Tuning a minibinder against an LRAT domain-containing protein

The target is an LRAT domain-containing protein from Euacanthomorphacea, possibly just one domain of it: MDPKKFDAEPGDLIEIDRWMYQHWAIYIGGEEVVNFAPPNGDIALEHPKGQVKREKIWEVVGNDKFKINNLLDDKYQPRERDIIVKDAVRMVGLELPYHLTFCNCEHFVTYIRYGIPESTQCFLRV

The starting design was an 88-residue helical minibinder: SEIMKLFFKMTRISVNGLKKGNYKEAARQVAENLEKLAKLLEDPDVKRSAKELIKFIKENEGAKDQKAVLMKVGKMIFYLLLAYLLSQ

Here is the predicted structure of the unmutated complex.
């Protein structure tokens, strides 16, 4: 029942269906997530900065549908779970450039879980 | 910090280039700022990644789809920023 709704392990990616868009977070255990979003919500049209925040998952999810979605596991080896969590937590409190096309919530979580999943493989060799 | 200022500047250049359609010029300006960034970076893996992004931009100056090149560059700037922060 309620246990059915929460079967995530630390390092898993959480996809939250906001109807018009998807929001992404990294589960870090203890019913908490780390996510990257503009300071006044989880999407912005013209905001030059986002914040990395540690939040309670149920406050982020609210009444929206959500799922565990480790979307690139079929392409890339995820990093070790304790490393994913450590790196996500290290970044809490940072303000970073935010843009829906270049540097949004999804780009943040995919980098933390997978390292350098796509075009950066051609010159980073992780 | 000077390094963070360069990352914000390169993101702004990429965003403005996308808005104005000046894709090739924006990528060229990003490469110029990446040269400055690379000199400031201390971690050898991150410095190398910056230089490889410069190489990517130069190798794609003749590409047909310069908008696609700039879109990749903008994402690569963000991934480079994350790599830098995690190297600290």
């Amino acid at each position: 029942m309620d246990p059915k709704k929460f079967d995530a392990e630390p390092g898993d990616l959480i996809e939250i269906d906001r109807w018009m868009y998807q929001h992404w977070a990294i589960y870090i255990g203890g019913e908490e997530v780390v996510n990257f979003a503009p300071p006044n919500g989880d999407i912005a049209l013209e905001h030059p900065k986002g914040q990395v925040k540690r939040e309670k998952i149920w406050e982020v999810v609210g009444n929206d549908k959500f799922k565990i979605n480790n979307l690139l596991d079929d392409k890339y080896q995820p990093r070790e779970r304790d490393i994913i969590v450590k790196d996500a937590v290290r970044m809490v409190g940072l303000e970073l450039p935010y843009h829906l096309t270049f540097c949004n919530c999804e780009h943040f979580v995919t980098y933390i879980r997978y390292g350098i999943p796509e075009s950066t493989q051609c010159f980073l060799r992780v | 910090s000077e390094i963070m200022k360069l990352f914000f500047k390169m993101t702004r250049i990429s965003v403005n280039g996308l808005k104005k359609g000046n894709y090739k010029e924006a990528a060229r300006q990003v490469a110029e700022n990446l040269e400055k960034l690379a000199k400031l970076l201390e971690d050898p893996d991150v410095k190398r990644s910056a230089k490889e992004l410069i190489k990517f931009i130069k190798e794609n100056e003749g590409a047909k789809d310069q908008k696609a090149v700039l879109m990749k560059v903008g994402k690569m700037i963000f991934y480079l920023l994350l790599a830098y922060l995690l190297s600290q």

The site on the target included a helical face bearing Met91, His107, Phe108 and Tyr111, a strand with Leu96 and Pro97, and a loop with Phe102. The binder met it mainly with its first and fourth helices. All structures here were computed, and each effect comes from a model's scoring of the predicted interface, with nothing measured.

The first variant was E52F + F78S. The binder's Glu52 had touched the target's Phe123, while Phe78 lay among the target's Phe36, Leu96, Cys103, His107 and Phe108. The variant was predicted to bind far more weakly, and no reliable complex emerged. Serine probably left that largely nonpolar pocket unfilled, though E52F may have contributed.

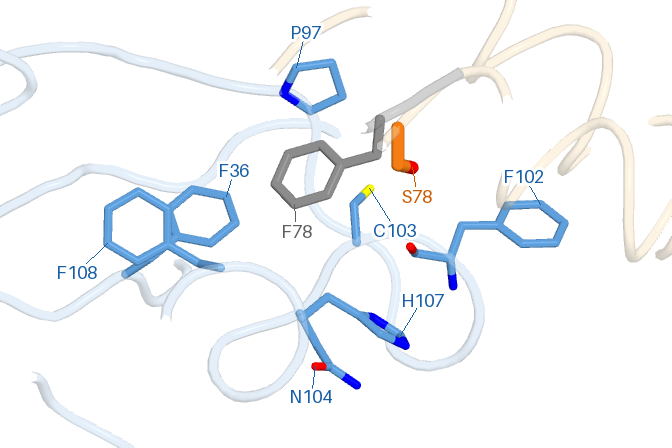
F78S near the target's Phe36, His107 and Phe108, with the old side chain gray, the new one orange and target residues blue. Throughout, dashed lines are the polar contacts of just the one model drawn; the discussion ignores those that don't recur across predictions.

Next came F8I + L86F. Phe8, on the binder's first helix, had rested on the target's Lys49, Leu96 and Pro97, and Leu86, ending the fourth, on its Asp87 and Met91. By the score this was far inferior. With no dependable placement of the binder, the loss of one ring and the addition of another were both suspects.

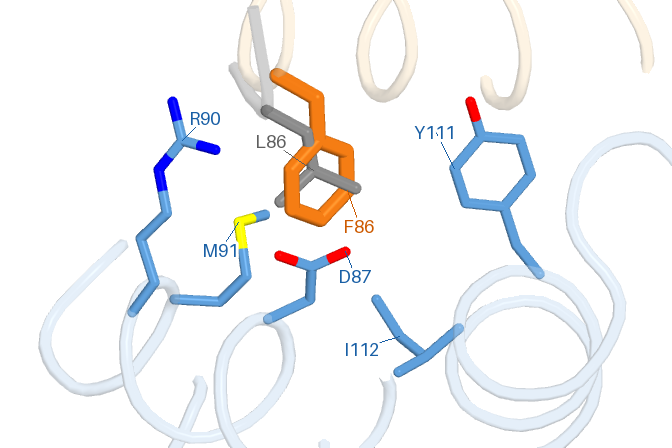
L86F beside the target's Asp87, Arg90 and Met91.

F8T + L18I changed Phe8 again, along with Leu18, which had leaned on the target's Phe102. Predicted binding was much weaker. Thr8 only grazed Pro97 and Ile18 only grazed Phe102. Contacts appeared elsewhere, but apparently could not make up for the thinner packing.

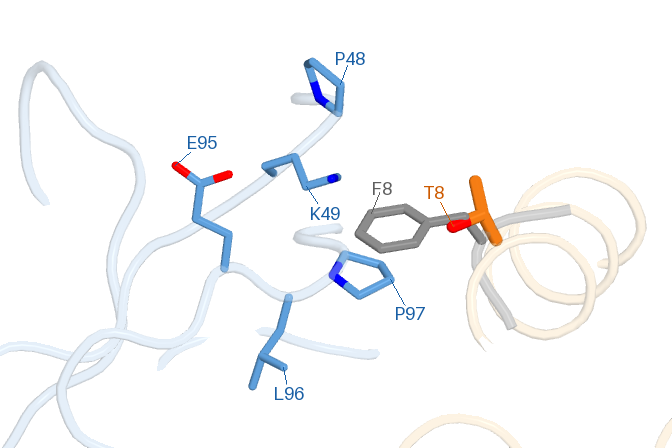
F8T near the target's Lys49, Leu96 and Pro97.

L86D put an acid in place of the leucine on the target's Asp87 and Met91. The variant proved far inferior by the score. Asp86 formed a salt bridge with the target's Arg79 but sat close to its like-charged Asp87, and the binder's Leu85 lost Met91. Repulsion and lost packing likely outweighed the ion pair.

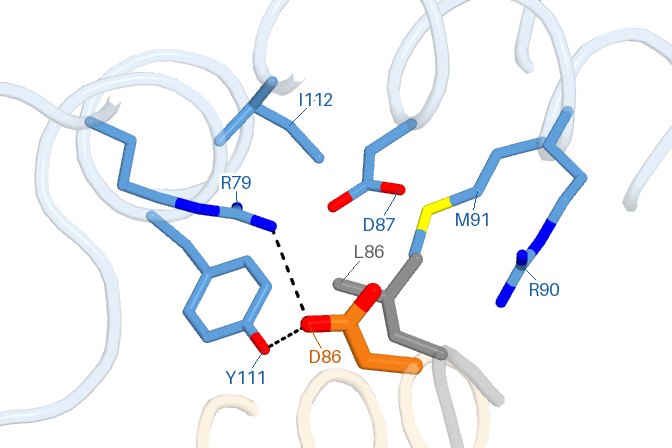
L86D among the target's Arg79, Asp87 and Met91.

L82D replaced a fourth-helix leucine that had nestled against the target's Phe108 and Tyr111. The model predicted far weaker binding and could not settle on a complex. Burying a charge against aromatic rings means stripping away its water, a plausible cause.

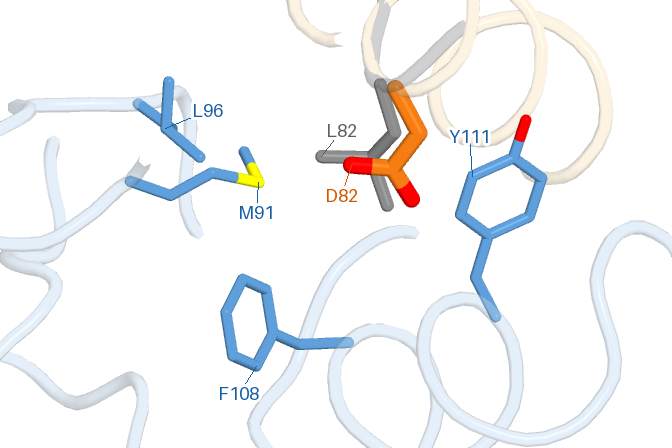
L82D, laid onto the earlier design's pose, with the target's Phe108 and Tyr111.

In F8W + K75E, the ring on the target's Lys49, Leu96 and Pro97 grew, and a lysine touching its Phe102 became an acid. This variant was predicted to bind more tightly and became the best design so far, carrying both edits forward. Trp8 kept the same three partners. Glu75 still touched Phe102 and added packing and a hydrogen bond with His107, while the binder's Lys72 reached Phe123. The broader ring, the new bond or both may have helped.

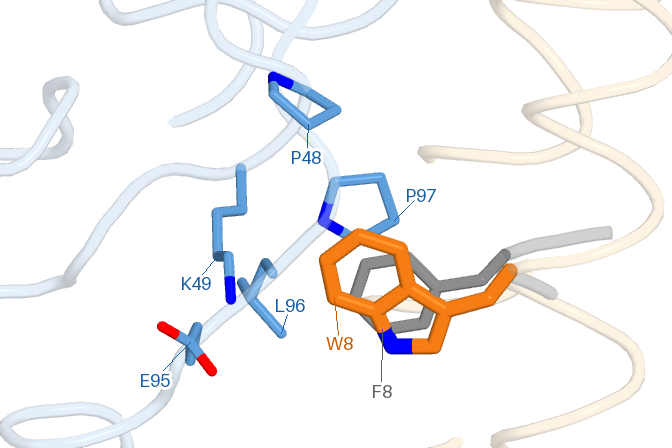
F8W against the target's Lys49, Leu96 and Pro97.

W8G + Q88D removed that tryptophan's side chain and changed the binder's terminal glutamine, which had brushed the target's Arg90. The result was far inferior by the score. Gly8 made no lasting contact, although Asp88 formed a salt bridge with Arg90. Losing the ring, and adding a helix-loosening glycine, probably cost more than an exposed ion pair could return.

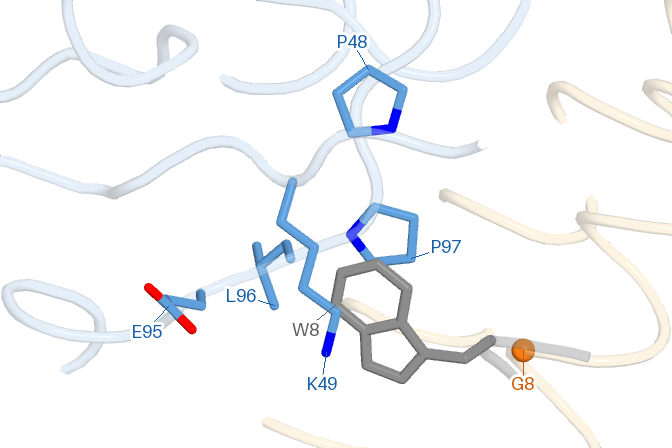
W8G near the target's Lys49, Leu96 and Pro97.

T11H altered a first-helix threonine that had packed only against the target's Pro97. It was superior by the score, and His11 joined Trp8 and Glu75 in the best design so far. The histidine hydrogen-bonded to the backbone of the target's Pro48 and Tyr98 and packed against Pro97, Tyr98 and Phe102. The binder's Ser14, Val15 and Met71 lost their packing on Phe102, but a ring offering both polar bonds and a flat face was apparently worth more.

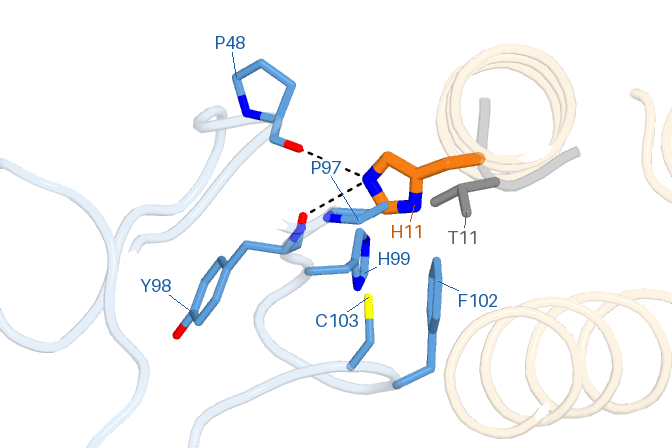
T11H among the target's Pro48, Pro97, Tyr98 and Phe102.

K19F + E75K changed the binder's Lys19, now in a salt bridge with the target's Glu46, and the glutamate bonded to His107. Binding was predicted to be weaker. Phe19 found no stable partner, and Lys75 touched Phe102 and His107 without a hydrogen bond. The binder's Phe78 also lost Leu96, and Leu82 lost Phe108. Either missing polar link could have been responsible.

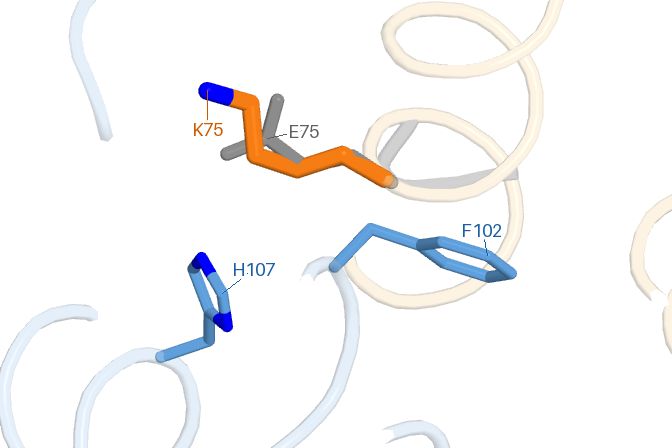
E75K beside the target's Phe102 and His107.

G74A added a methyl group where the fourth helix had skimmed the target's Phe102. The score was essentially unchanged, and the edit was not kept. Ala74 packed against Phe102 and a few contacts formed elsewhere, but Phe78 lost Leu96, so gains and losses may have cancelled.

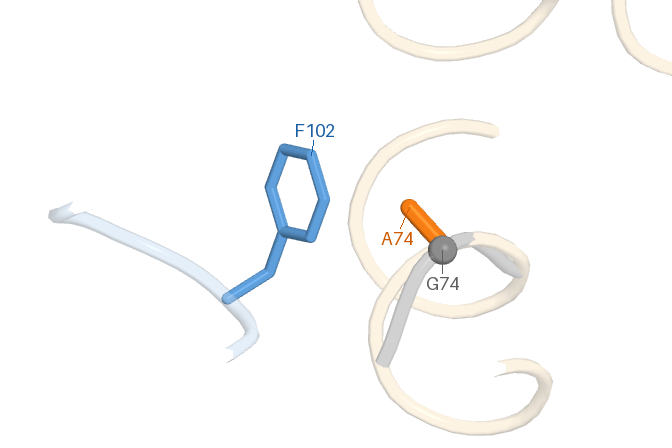
G74A next to the target's Phe102.

L86K tried a positive charge in place of the leucine on the target's Asp87 and Met91. It was predicted to bind much more weakly. Lys86 ended up near the target's like-charged Arg79, and Leu85 again lost Met91; backbone hydrogen bonds to Arg90 and Tyr111 did not compensate. With an acid and a base both nearby, this spot seemed to penalize either charge and suit leucine's nonpolar packing.

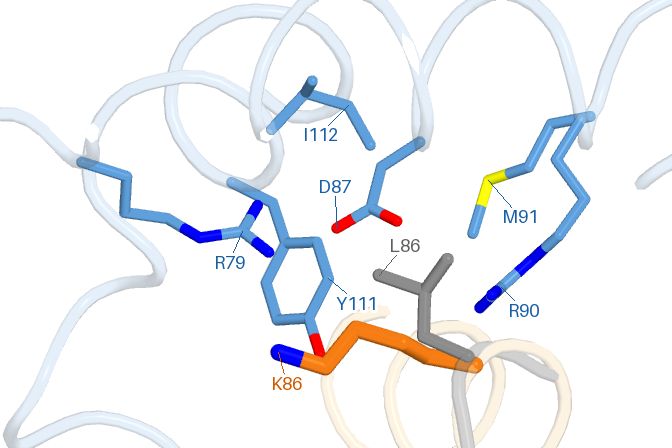
L86K among the target's Arg79, Asp87 and Met91.

H11T + L82I undid the histidine on the target's Pro48, Pro97, Tyr98 and Phe102, and reshaped the leucine now touching its Met91, Phe108 and Tyr111. By the score, the pair was far inferior. Thr11 kept only Pro97, and Ile82 no longer reached Phe108. Threonine had already proved the poorer choice at 11, and isoleucine's different branching may have deepened the loss.

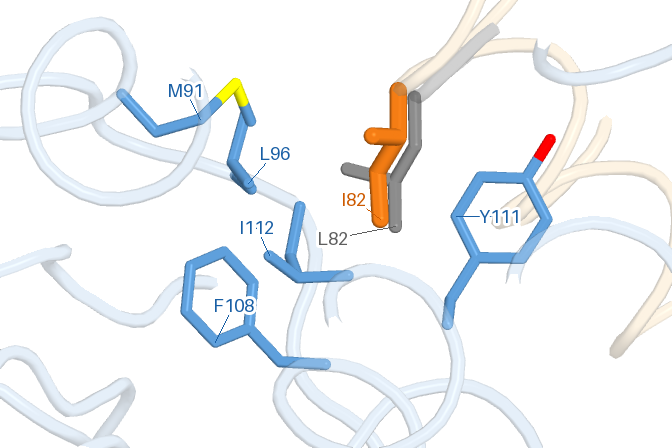
L82I near the target's Met91, Phe108 and Tyr111.

F78W + L86Q enlarged the binder's ring in the pocket by Phe36, His107 and Phe108, and put a polar residue where leucine had met Asp87 and Met91. Predicted binding became far weaker, with no trustworthy arrangement of the two chains. Tryptophan may have been too bulky, but glutamine's share could not be separated.

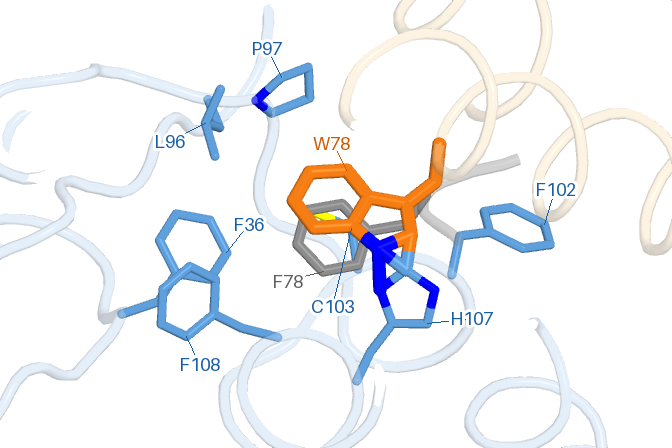
F78W among the target's Phe36, Leu96, His107 and Phe108.

Y79F removed the hydroxyl from a binder tyrosine lying against the target's His107, Tyr111 and Ile116. Predicted binding stayed about level, and the tyrosine was retained. Phe79 lost Ile116 but kept the other two, suggesting that the hydroxyl added little.

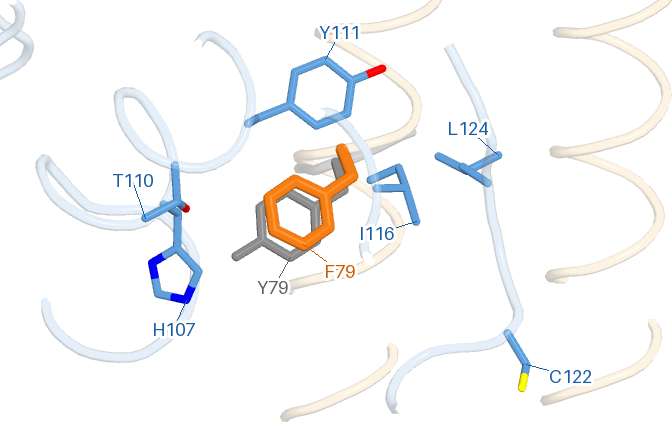
Y79F beside the target's His107, Tyr111 and Ile116.

K36E reversed a charge on the binder's second helix, at a residue with no persistent target contact. The score hardly moved, and the edit was dropped. Glu36 was equally out of reach, which probably explains why.

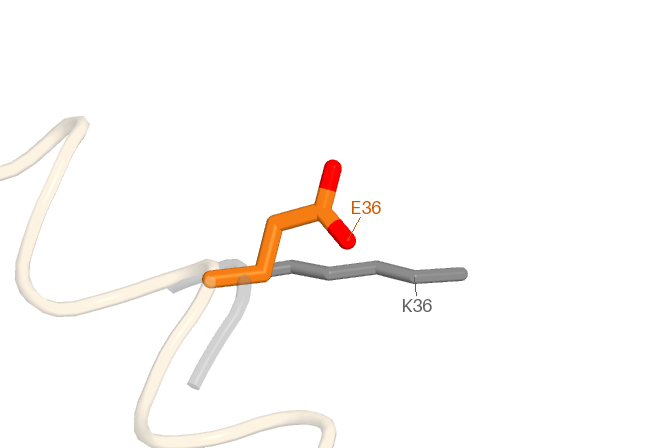
K36E, with no target residue close enough to be drawn.

H11K + M71S changed the histidine bonded to the target's Pro48 and Tyr98, and a methionine grazing its Thr101 and Phe102. The variant was predicted to bind far more weakly. Lys11 kept both backbone hydrogen bonds but packed only against Pro97, Ser71 just brushed Phe102, and Phe78 lost Leu96. Histidine's flat ring may matter as well as its bonds, though M71S clouded the comparison.

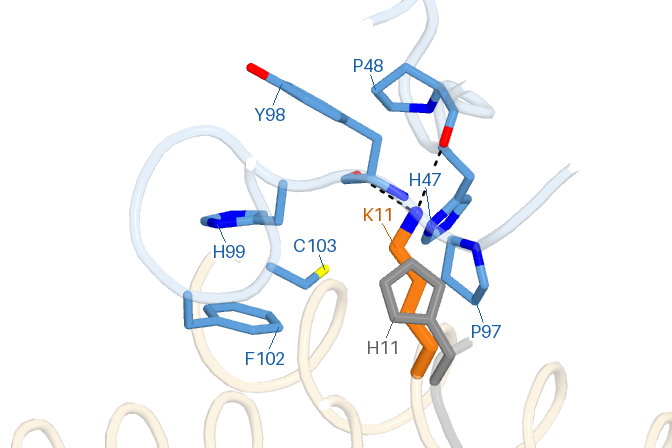
H11K near the target's Pro48, Pro97, Tyr98 and Phe102.

F56H + A83V edited a third-helix ring resting on the target's Phe123 and a fourth-helix alanine just reaching its Tyr111. This was inferior by the score. His56 lost hold of the target, and while Val83 packed against Tyr111, the binder's Leu82 lost Phe108. Either the lost aromatic contact or crowding by valine could account for it.

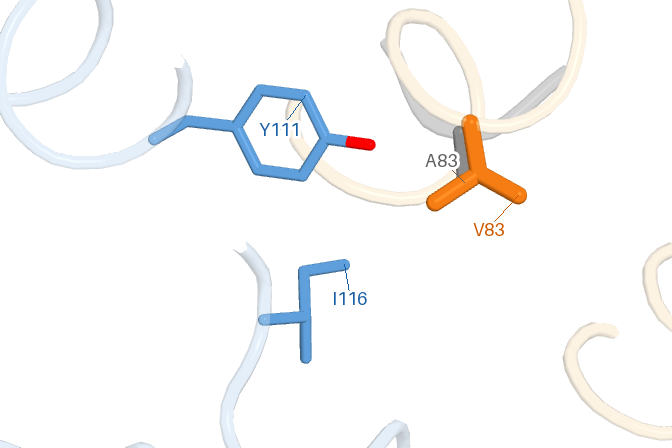
A83V beside the target's Tyr111 and Ile116.

The best design overall carried F8W + T11H + K75E, and was predicted to bind far more tightly than the start, with a confidently modelled interface: SEIMKLFWKMHRISVNGLKKGNYKEAARQVAENLEKLAKLLEDPDVKRSAKELIKFIKENEGAKDQKAVLMKVGEMIFYLLLAYLLSQ

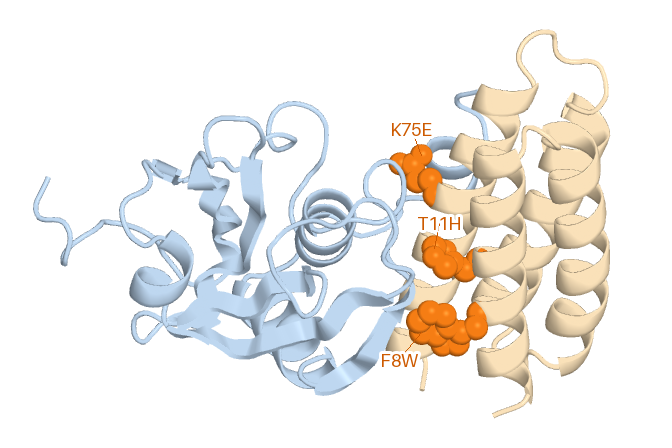
The final complex, with the target pale blue, the binder pale orange and side chains that differ from the start as orange spheres.

For this target, the predictions favor a largely nonpolar fourth helix on the binder: phenylalanine at 78 in the pocket by Phe36 and Phe108, leucine at 82 on Phe108 and Tyr111, leucine at 86 on Met91, and either tyrosine or phenylalanine at 79. On the first helix, they favor histidine at 11, bonding to the target's backbone while packing on Tyr98 and Phe102, and a large aromatic at 8 over Leu96 and Pro97. Glu75 facing the target's His107, Lys19 facing its Glu46 and Phe56 on its Phe123 also look worth keeping, although these, like positions 8 and 78, were only changed in pairs.

The predictions most clearly disfavor an acid at 82 and either charge at 86. Shrinking position 8 or resizing 78 looks risky too, and a new salt bridge at the edge is not expected to repay lost packing.